Biochemist: An arginine sits at the end of an otherwise hydrophobic strand in our target, a universal stress protein from Pseudomonadota. How does the minibinder engage that site?

Target: MFKHILVATDGSPVAAVATRTAVELAKACGAALTALHVIEPFHATAYGKFMLPSSEAVYLHHARLEAVRYLGDVEEAATVAGVTCTTSYEAGAPVHQVIEEAAQERHCDLIVVGSHGRRGLQRLLLGSVAQKLLLTATLPVLVCRAPHGTS

Starting binder: EELFELFMGLGKSPIIEIDADGDILEQKPGKNEIKKDEEQKRKQILAVELTANVIAFLIADRRGNKKKRKKYAKKIKEILKEIEKELEEEEQ

This is the structural model for those sequences.
Amino acid sequence: MFKHILVATDGSPVAAVATRTAVELAKACGAALTALHVIEPFHATAYGKFMLPSSEAVYLHHARLEAVRYLGDVEEAATVAGVTCTTSYEAGAPVHQVIEEAAQERHCDLIVVGSHGRRGLQRLLLGSVAQKLLLTATLPVLVCRAPHGTS
Amino acid sequence: EELFELFMGLGKSPIIEIDADGDILEQKPGKNEIKKDEEQKRKQILAVELTANVIAFLIADRRGNKKKRKKYAKKIKEILKEIEKELEEEEQ
């Protein structure tokens, strides 16, 4: 059914749900998995518009360290399940476009994302990345929601 | 396989949302033109439903949830019957 699944992760609990789902699907389909983390440019963050340029270098250094950690979590889950996984992090904005372009460049046939990001507003049905993917993506998009904690 | 890929192409970017338990919350055609004719809309809807229910079935199967696996297997069979009916009517 699917041959190459892309899962985007930002290290959030919702992204962990998306990762589990993507790994499960990849195993069931015999698909390869690409794990992607998008690093937003410093100037695109809420803080970057008002901070000194020297803060950008510190920001990017820590962002890359976090990217390696987040992608490592996905790679470990894939390895445990026996799923072939390639990891990548890419800097760019807007995030949904980076995801779409990565999926096209790698010939993915499914994009898997969480409903919200690390700083998403829980009162919204969907975070901004998921909303924009649903409007603009040319590939199937699977949106995974976190548990409510009561069910 | 060829049938499934054909319907997927008609629906461009099906939108599927699932909850943490693997149940379907949303299944819509992707970026869809409002003025598609009724036949194209029906084919697109069937393709999205098939995709969503196959995903839900595979998740339920991987998780060992026999009740959900059976539920979505039944829905898949119903959707496939509808697709076969549509294709046979077009050939006549």

Structural biologist: All the structures and outcomes here are computed predictions, not measurements. That arginine, target R145, forms a salt bridge with binder E17. The binder's first strand pairs with the target's through backbone hydrogen bonds from binder I16 and I18. Its second helix covers target M1, F2, T21, L25 and A28, reaching the charged E24 and K27.

Biochemist: Which way does binding move with I15A and I59K in the binder?

Structural biologist: Sharply downward, in the prediction. Originally, strand residue I15 rests on target L134, and helix residue I59 on target T21 and L25. This candidate has no reliable pose, so its contacts are unknown. Shrinking one hydrophobic side chain and charging another could both hurt. The starting design stays.

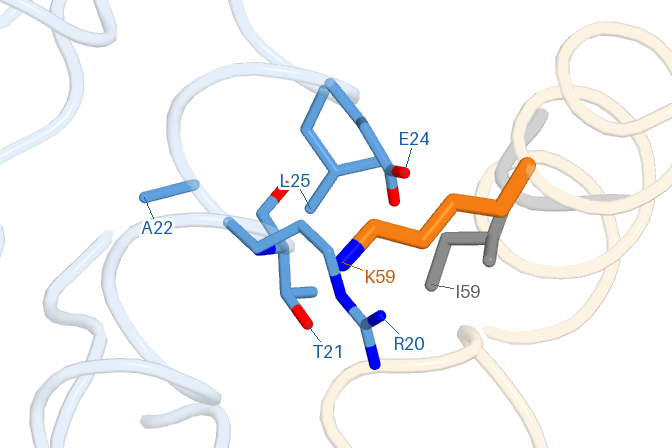
I59K overlaid on the earlier pose near target T21 and L25, with the old side chain gray, the new one orange and target residues blue. Throughout, dashed lines are the polar contacts of just the one model drawn; the description keeps to bonds found in a majority of the models.

Biochemist: Are I55L and R62H likely to be harmful?

Structural biologist: No, they are predicted to be neutral. On the second helix, L55 keeps target F2 and L25 and adds L142, while H62 keeps target E24 and K27 but loses A28. Elsewhere, binder K31 reaches target L135, and binder A20 loses a backbone hydrogen bond to target R145. These changes may cancel, and neither substitution is kept.

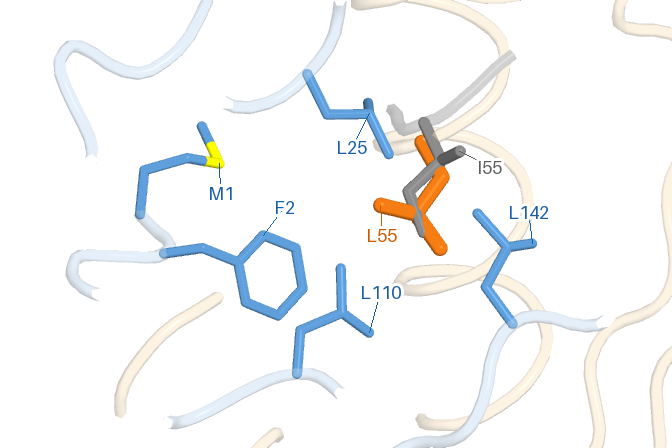
I55L among target F2, L25 and L142.

Biochemist: Is P14A a gain-of-affinity substitution?

Structural biologist: Yes, predicted affinity improves greatly. At the start of the binder's first strand, proline leans on target P140. Alanine instead makes a backbone hydrogen bond with target V141. Proline lacks an amide hydrogen and restricts the backbone, so replacing it probably lets the strands pair further. This becomes the best design so far.

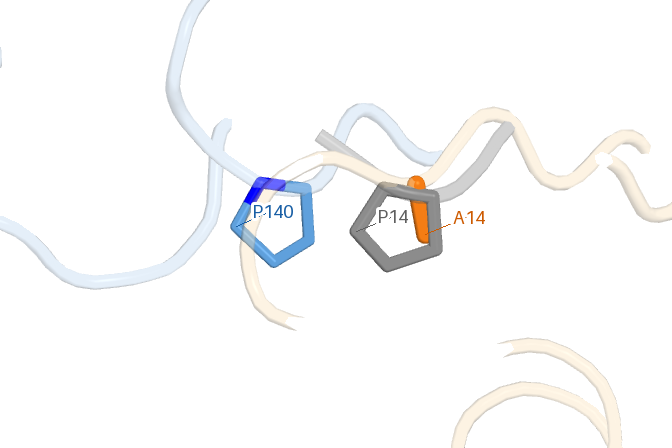
P14A beside target P140.

Biochemist: Do A14V, E17V and L58F make that binder stickier?

Structural biologist: No, it is modelled as less sticky, so none is retained. V14 keeps the backbone bond and touches target P140. On the helix, F58 adds target M1 and C29 to leucine's contacts with L25 and A28. V17 still lies against target V143 and R145, but the salt bridge is gone. That loss may outweigh the added packing, though no substitution is isolated.

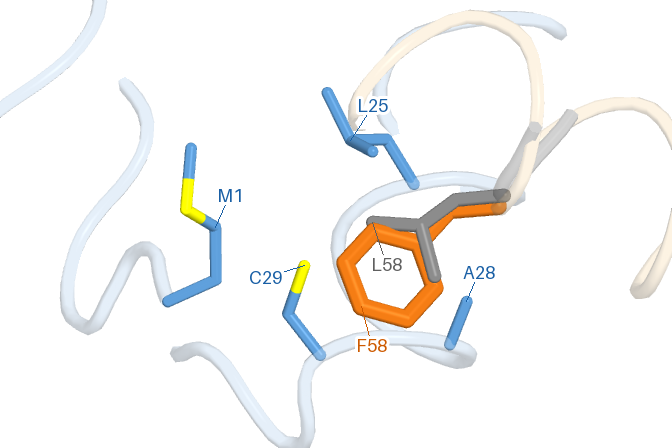
L58F with target M1, L25, A28 and C29.

Biochemist: In which direction do I16W, I18M and D19W take binding?

Structural biologist: Predicted binding deteriorates greatly, and they are dropped. Binder I16 and I18 bond to the target strand and cover its L142 and C144, while loop residue D19 only grazes target R145. The candidate cannot be placed with confidence. Added bulk may obstruct strand pairing, but there are no new contacts to check that against.

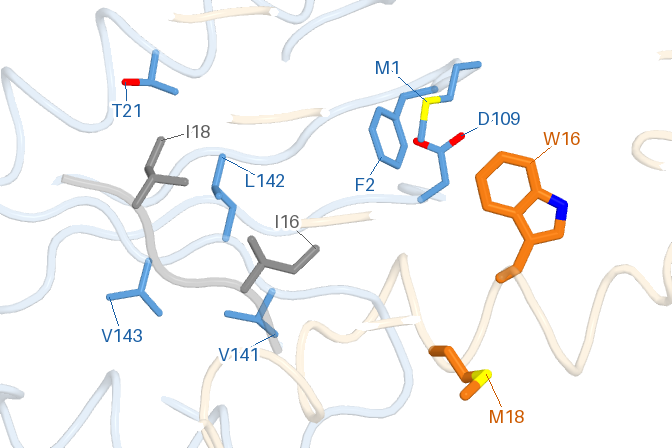
I16W and I18M overlaid on the earlier pose, near target V141, L142 and V143.

Biochemist: Is I18T alone likely to hurt?

Structural biologist: Yes, it is predicted to be harmful. Threonine preserves the backbone bonds to target V143 and R145 and the contact with L142, but loses C144. This patch apparently prefers the larger, nonpolar isoleucine, which stays.

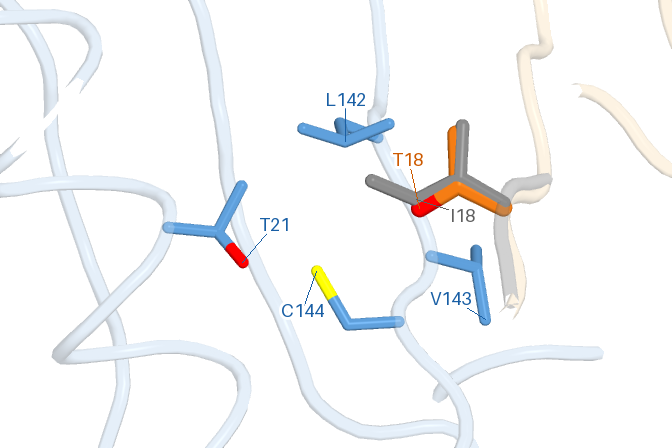
I18T beside target L142, V143 and C144.

Biochemist: Do M8L and S13E bring a gain in affinity?

Structural biologist: No, they reduce predicted affinity and are set aside. In the first helix, L8 settles against target M1, which methionine only brushed. Loop residue S13 skims target A137 through P140, whereas E13 rests on T138. Those closer contacts don't explain the decline.

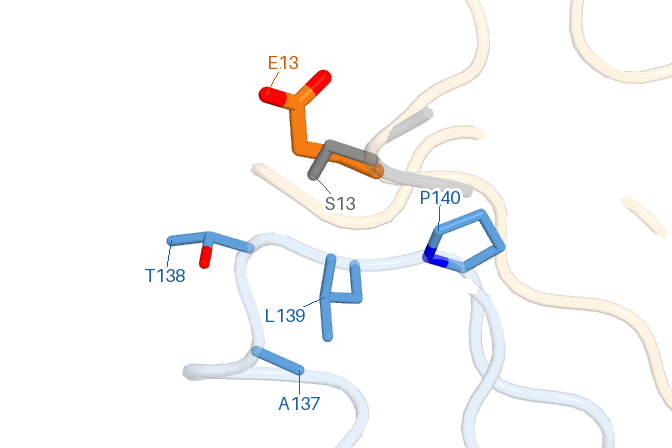
S13E alongside target A137, T138, L139 and P140.

Biochemist: Is the binder stickier with N32K, K35P and R62E?

Structural biologist: Yes, it is predicted to be stickier, and all three carry forward. On the helix, E62 still touches target E24 and K27, but now forms a salt bridge with K27, whose charge arginine shared. In the binder's loop, K32 trades asparagine's hydrogen bond to the target T136 backbone for packing on T138. Position 35 has no lasting contact either way. Binder K31 also gains packing and a backbone bond with target L134, and binder I15 reaches target V141. Both charge pairing and a reseated loop could contribute.

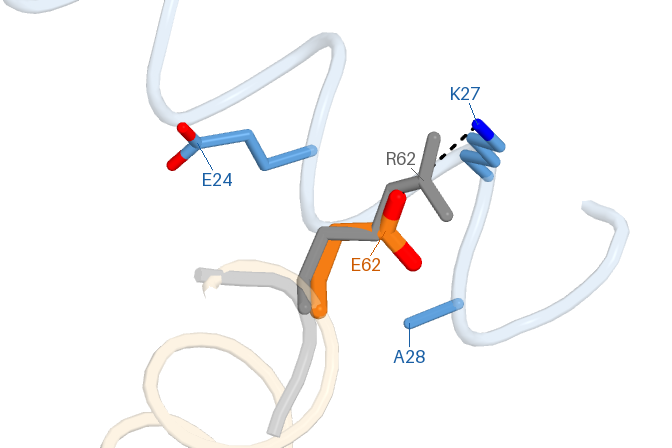
R62E near target E24, K27 and A28.

Biochemist: Where does binding go with G9K and S13E?

Structural biologist: Downward, as computed, so neither is kept. Position 9, in the first helix, makes no steady contact before or after. In the best design so far, S13 hydrogen-bonds to the target A137 backbone and touches T138, while E13 merely grazes T138 and L139. Binder K31 also lets go of target L134. Glutamate cannot donate a hydrogen bond as serine does, which may matter.

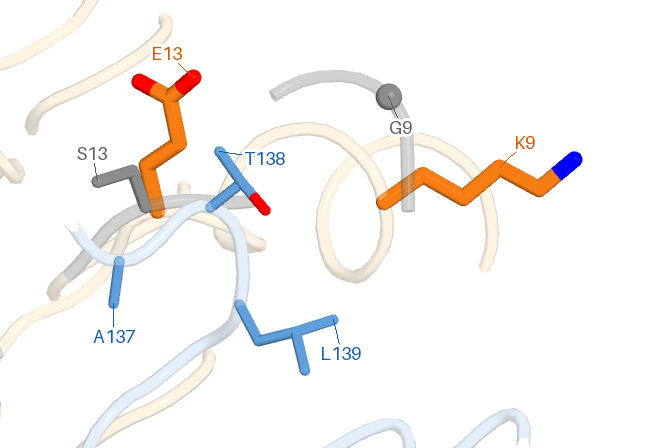
S13E and G9K, with target A137, T138 and L139.

Biochemist: Would K43S, T51H, I59L and D61E harm binding?

Structural biologist: No, they are expected to help, and this becomes the best design so far. All lie in the second helix. H51 sits against target F2 and P140, which threonine hardly reached. L59 keeps isoleucine's contacts with target T21 and L25, and positions 43 and 61 stay off the interface. Histidine filling a gap is plausible, but the credit belongs to the group.

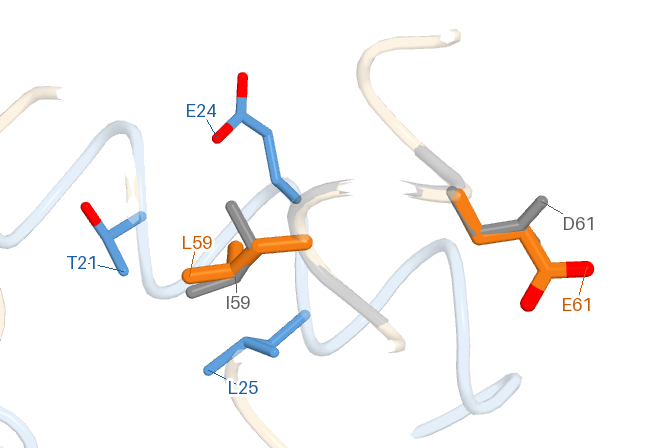
I59L and D61E, with target T21, E24 and L25.

Biochemist: Does affinity rise with S13E and I34K?

Structural biologist: No, predicted affinity falls steeply, and both are rejected. E13 exchanges serine's bond to target A137 for contact with T138, and binder K31 again loses target L134. Loop position 34 has no stable target contact as either residue, so any effect there is probably indirect.

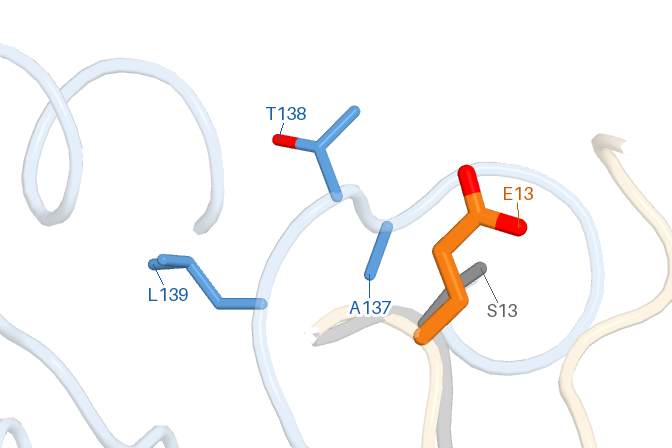
S13E next to target A137, T138 and L139.

Biochemist: Does L58V make the binder stickier?

Structural biologist: No, less sticky in the prediction. Leucine spans target M1, L25 and A28, and valine loses A28. Its shorter reach, and perhaps its poorer fit to a helix, could account for that. L58 remains.

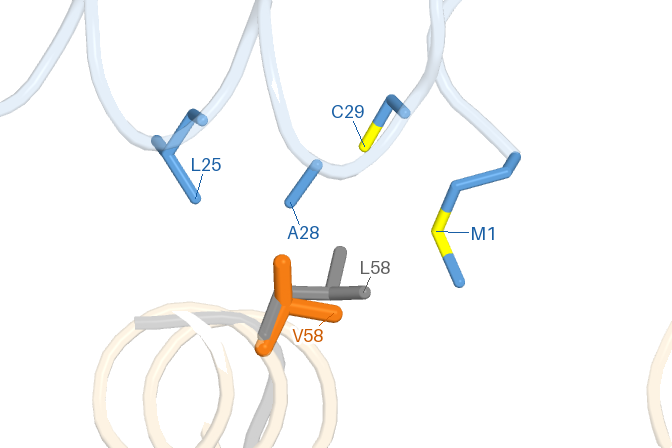
L58V facing target M1, L25, A28 and C29.

Biochemist: How does binding shift with S13E and E49K?

Structural biologist: Far downward, by the prediction, so neither carries forward. Helix position 49 stays clear of the target. E13 again touches target T138 in place of serine's bond to A137. Backbone bonds from binder K12 to target L139 and binder K31 to target L134 also disappear, suggesting that both binder loops are disturbed.

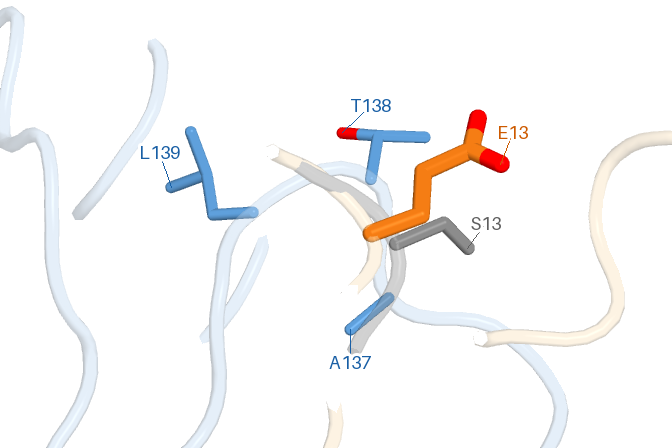
S13E with target A137 through L139.

Biochemist: Are M8L and S13E likely to be harmful on the best design so far?

Structural biologist: Yes, the predicted harm is large, and they are discarded. L8 closes on target M1, but binder F4 loses that contact. E13 swaps the target A137 bond for T138 packing, binder K12 loses its bond to target L139, and binder I15 leaves target V141. S13E never appears alone, but its presence in each of these setbacks suggests that glutamate fits this loop poorly.

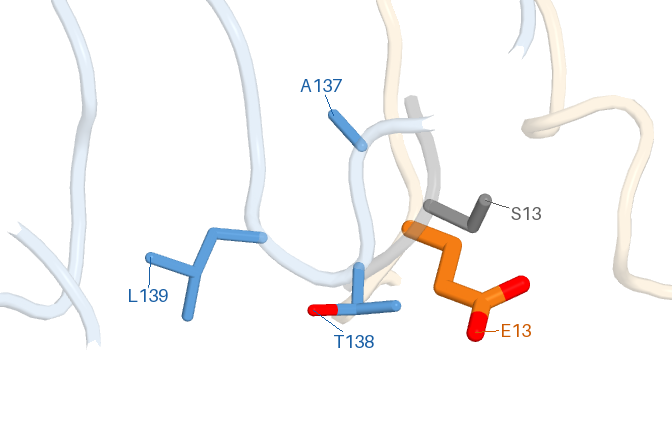
S13E beside the target loop residues A137, T138 and L139.

Biochemist: Are E2S and L6R gain-of-affinity substitutions?

Structural biologist: Yes, computed affinity improves, and both are kept. Neither position 2, near the binder's amino terminus, nor position 6, in its first helix, holds a target contact before or after. Target M1 gains binder M8 and loses binder L58. The contacts offer no clear explanation.

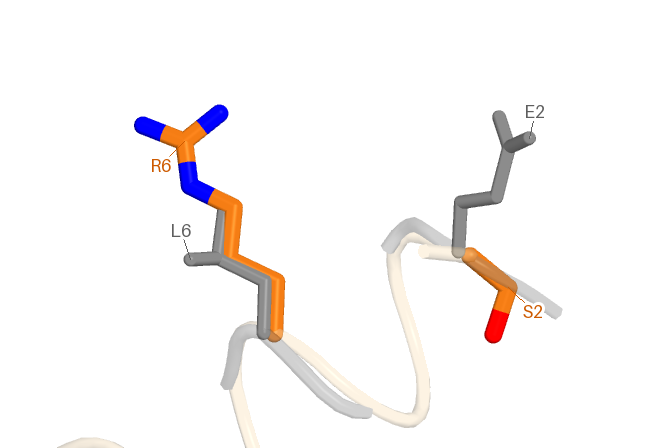
E2S and L6R, with no target residue close enough to draw.

Biochemist: Does I16F make it stickier?

Structural biologist: No, it is modelled as less sticky. Like isoleucine, phenylalanine keeps the backbone bonds to target V141 and V143 and lies on L142. The changes are elsewhere: binder F4, K12 and I15 lose their contacts with target M1, L139 and V141, respectively, while binder S13, K32 and H51 gain others. The ring may shift how the binder sits, so I16 appears the better fit, and it stays.

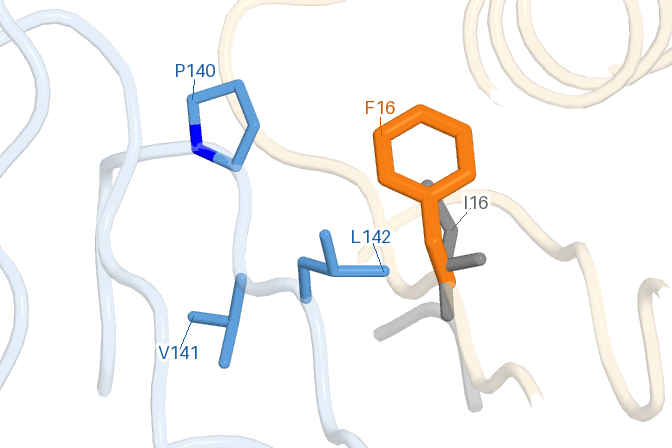
I16F near target P140, V141 and L142.

Biochemist: Which design is best overall?

Structural biologist: The one carrying E2S, L6R, P14A, N32K, K35P, K43S, T51H, I59L, D61E and R62E. It is predicted to bind far better than the start, with a confidently modelled interface.

Its sequence: ESLFERFMGLGKSAIIEIDADGDILEQKPGKKEIPKDEEQKRSQILAVELHANVIAFLLAEERGNKKKRKKYAKKIKEILKEIEKELEEEEQ

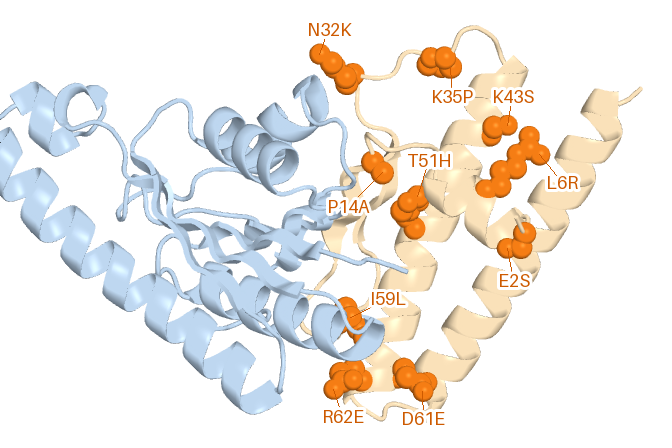
The final complex, with the target pale blue, the binder pale orange and side chains that differ from the start as orange spheres.

Biochemist: What does this target want from a binder?

Structural biologist: The predictions favor a strand that pairs along target V141 to R145. That means alanine rather than proline at binder position 14, the one large gain traced to a single substitution, and isoleucines at 16 and 18 over target L142 and C144. They also favor a hydrophobic helix face over target F2 and L25, made of binder I55, L58 and L59, with leucine's reach preferred at 58.

Support for the rest comes from grouped substitutions: binder I15 against target L134, a small hydrogen-bond donor at 13 beside target A137, H51 against target F2 and P140, and glutamates at 17 and 62 opposite target R145 and K27. The predictions disfavor an aromatic ring at 16, threonine at 18 and valine at 58, and, less directly, glutamate at 13 or lysine at 59.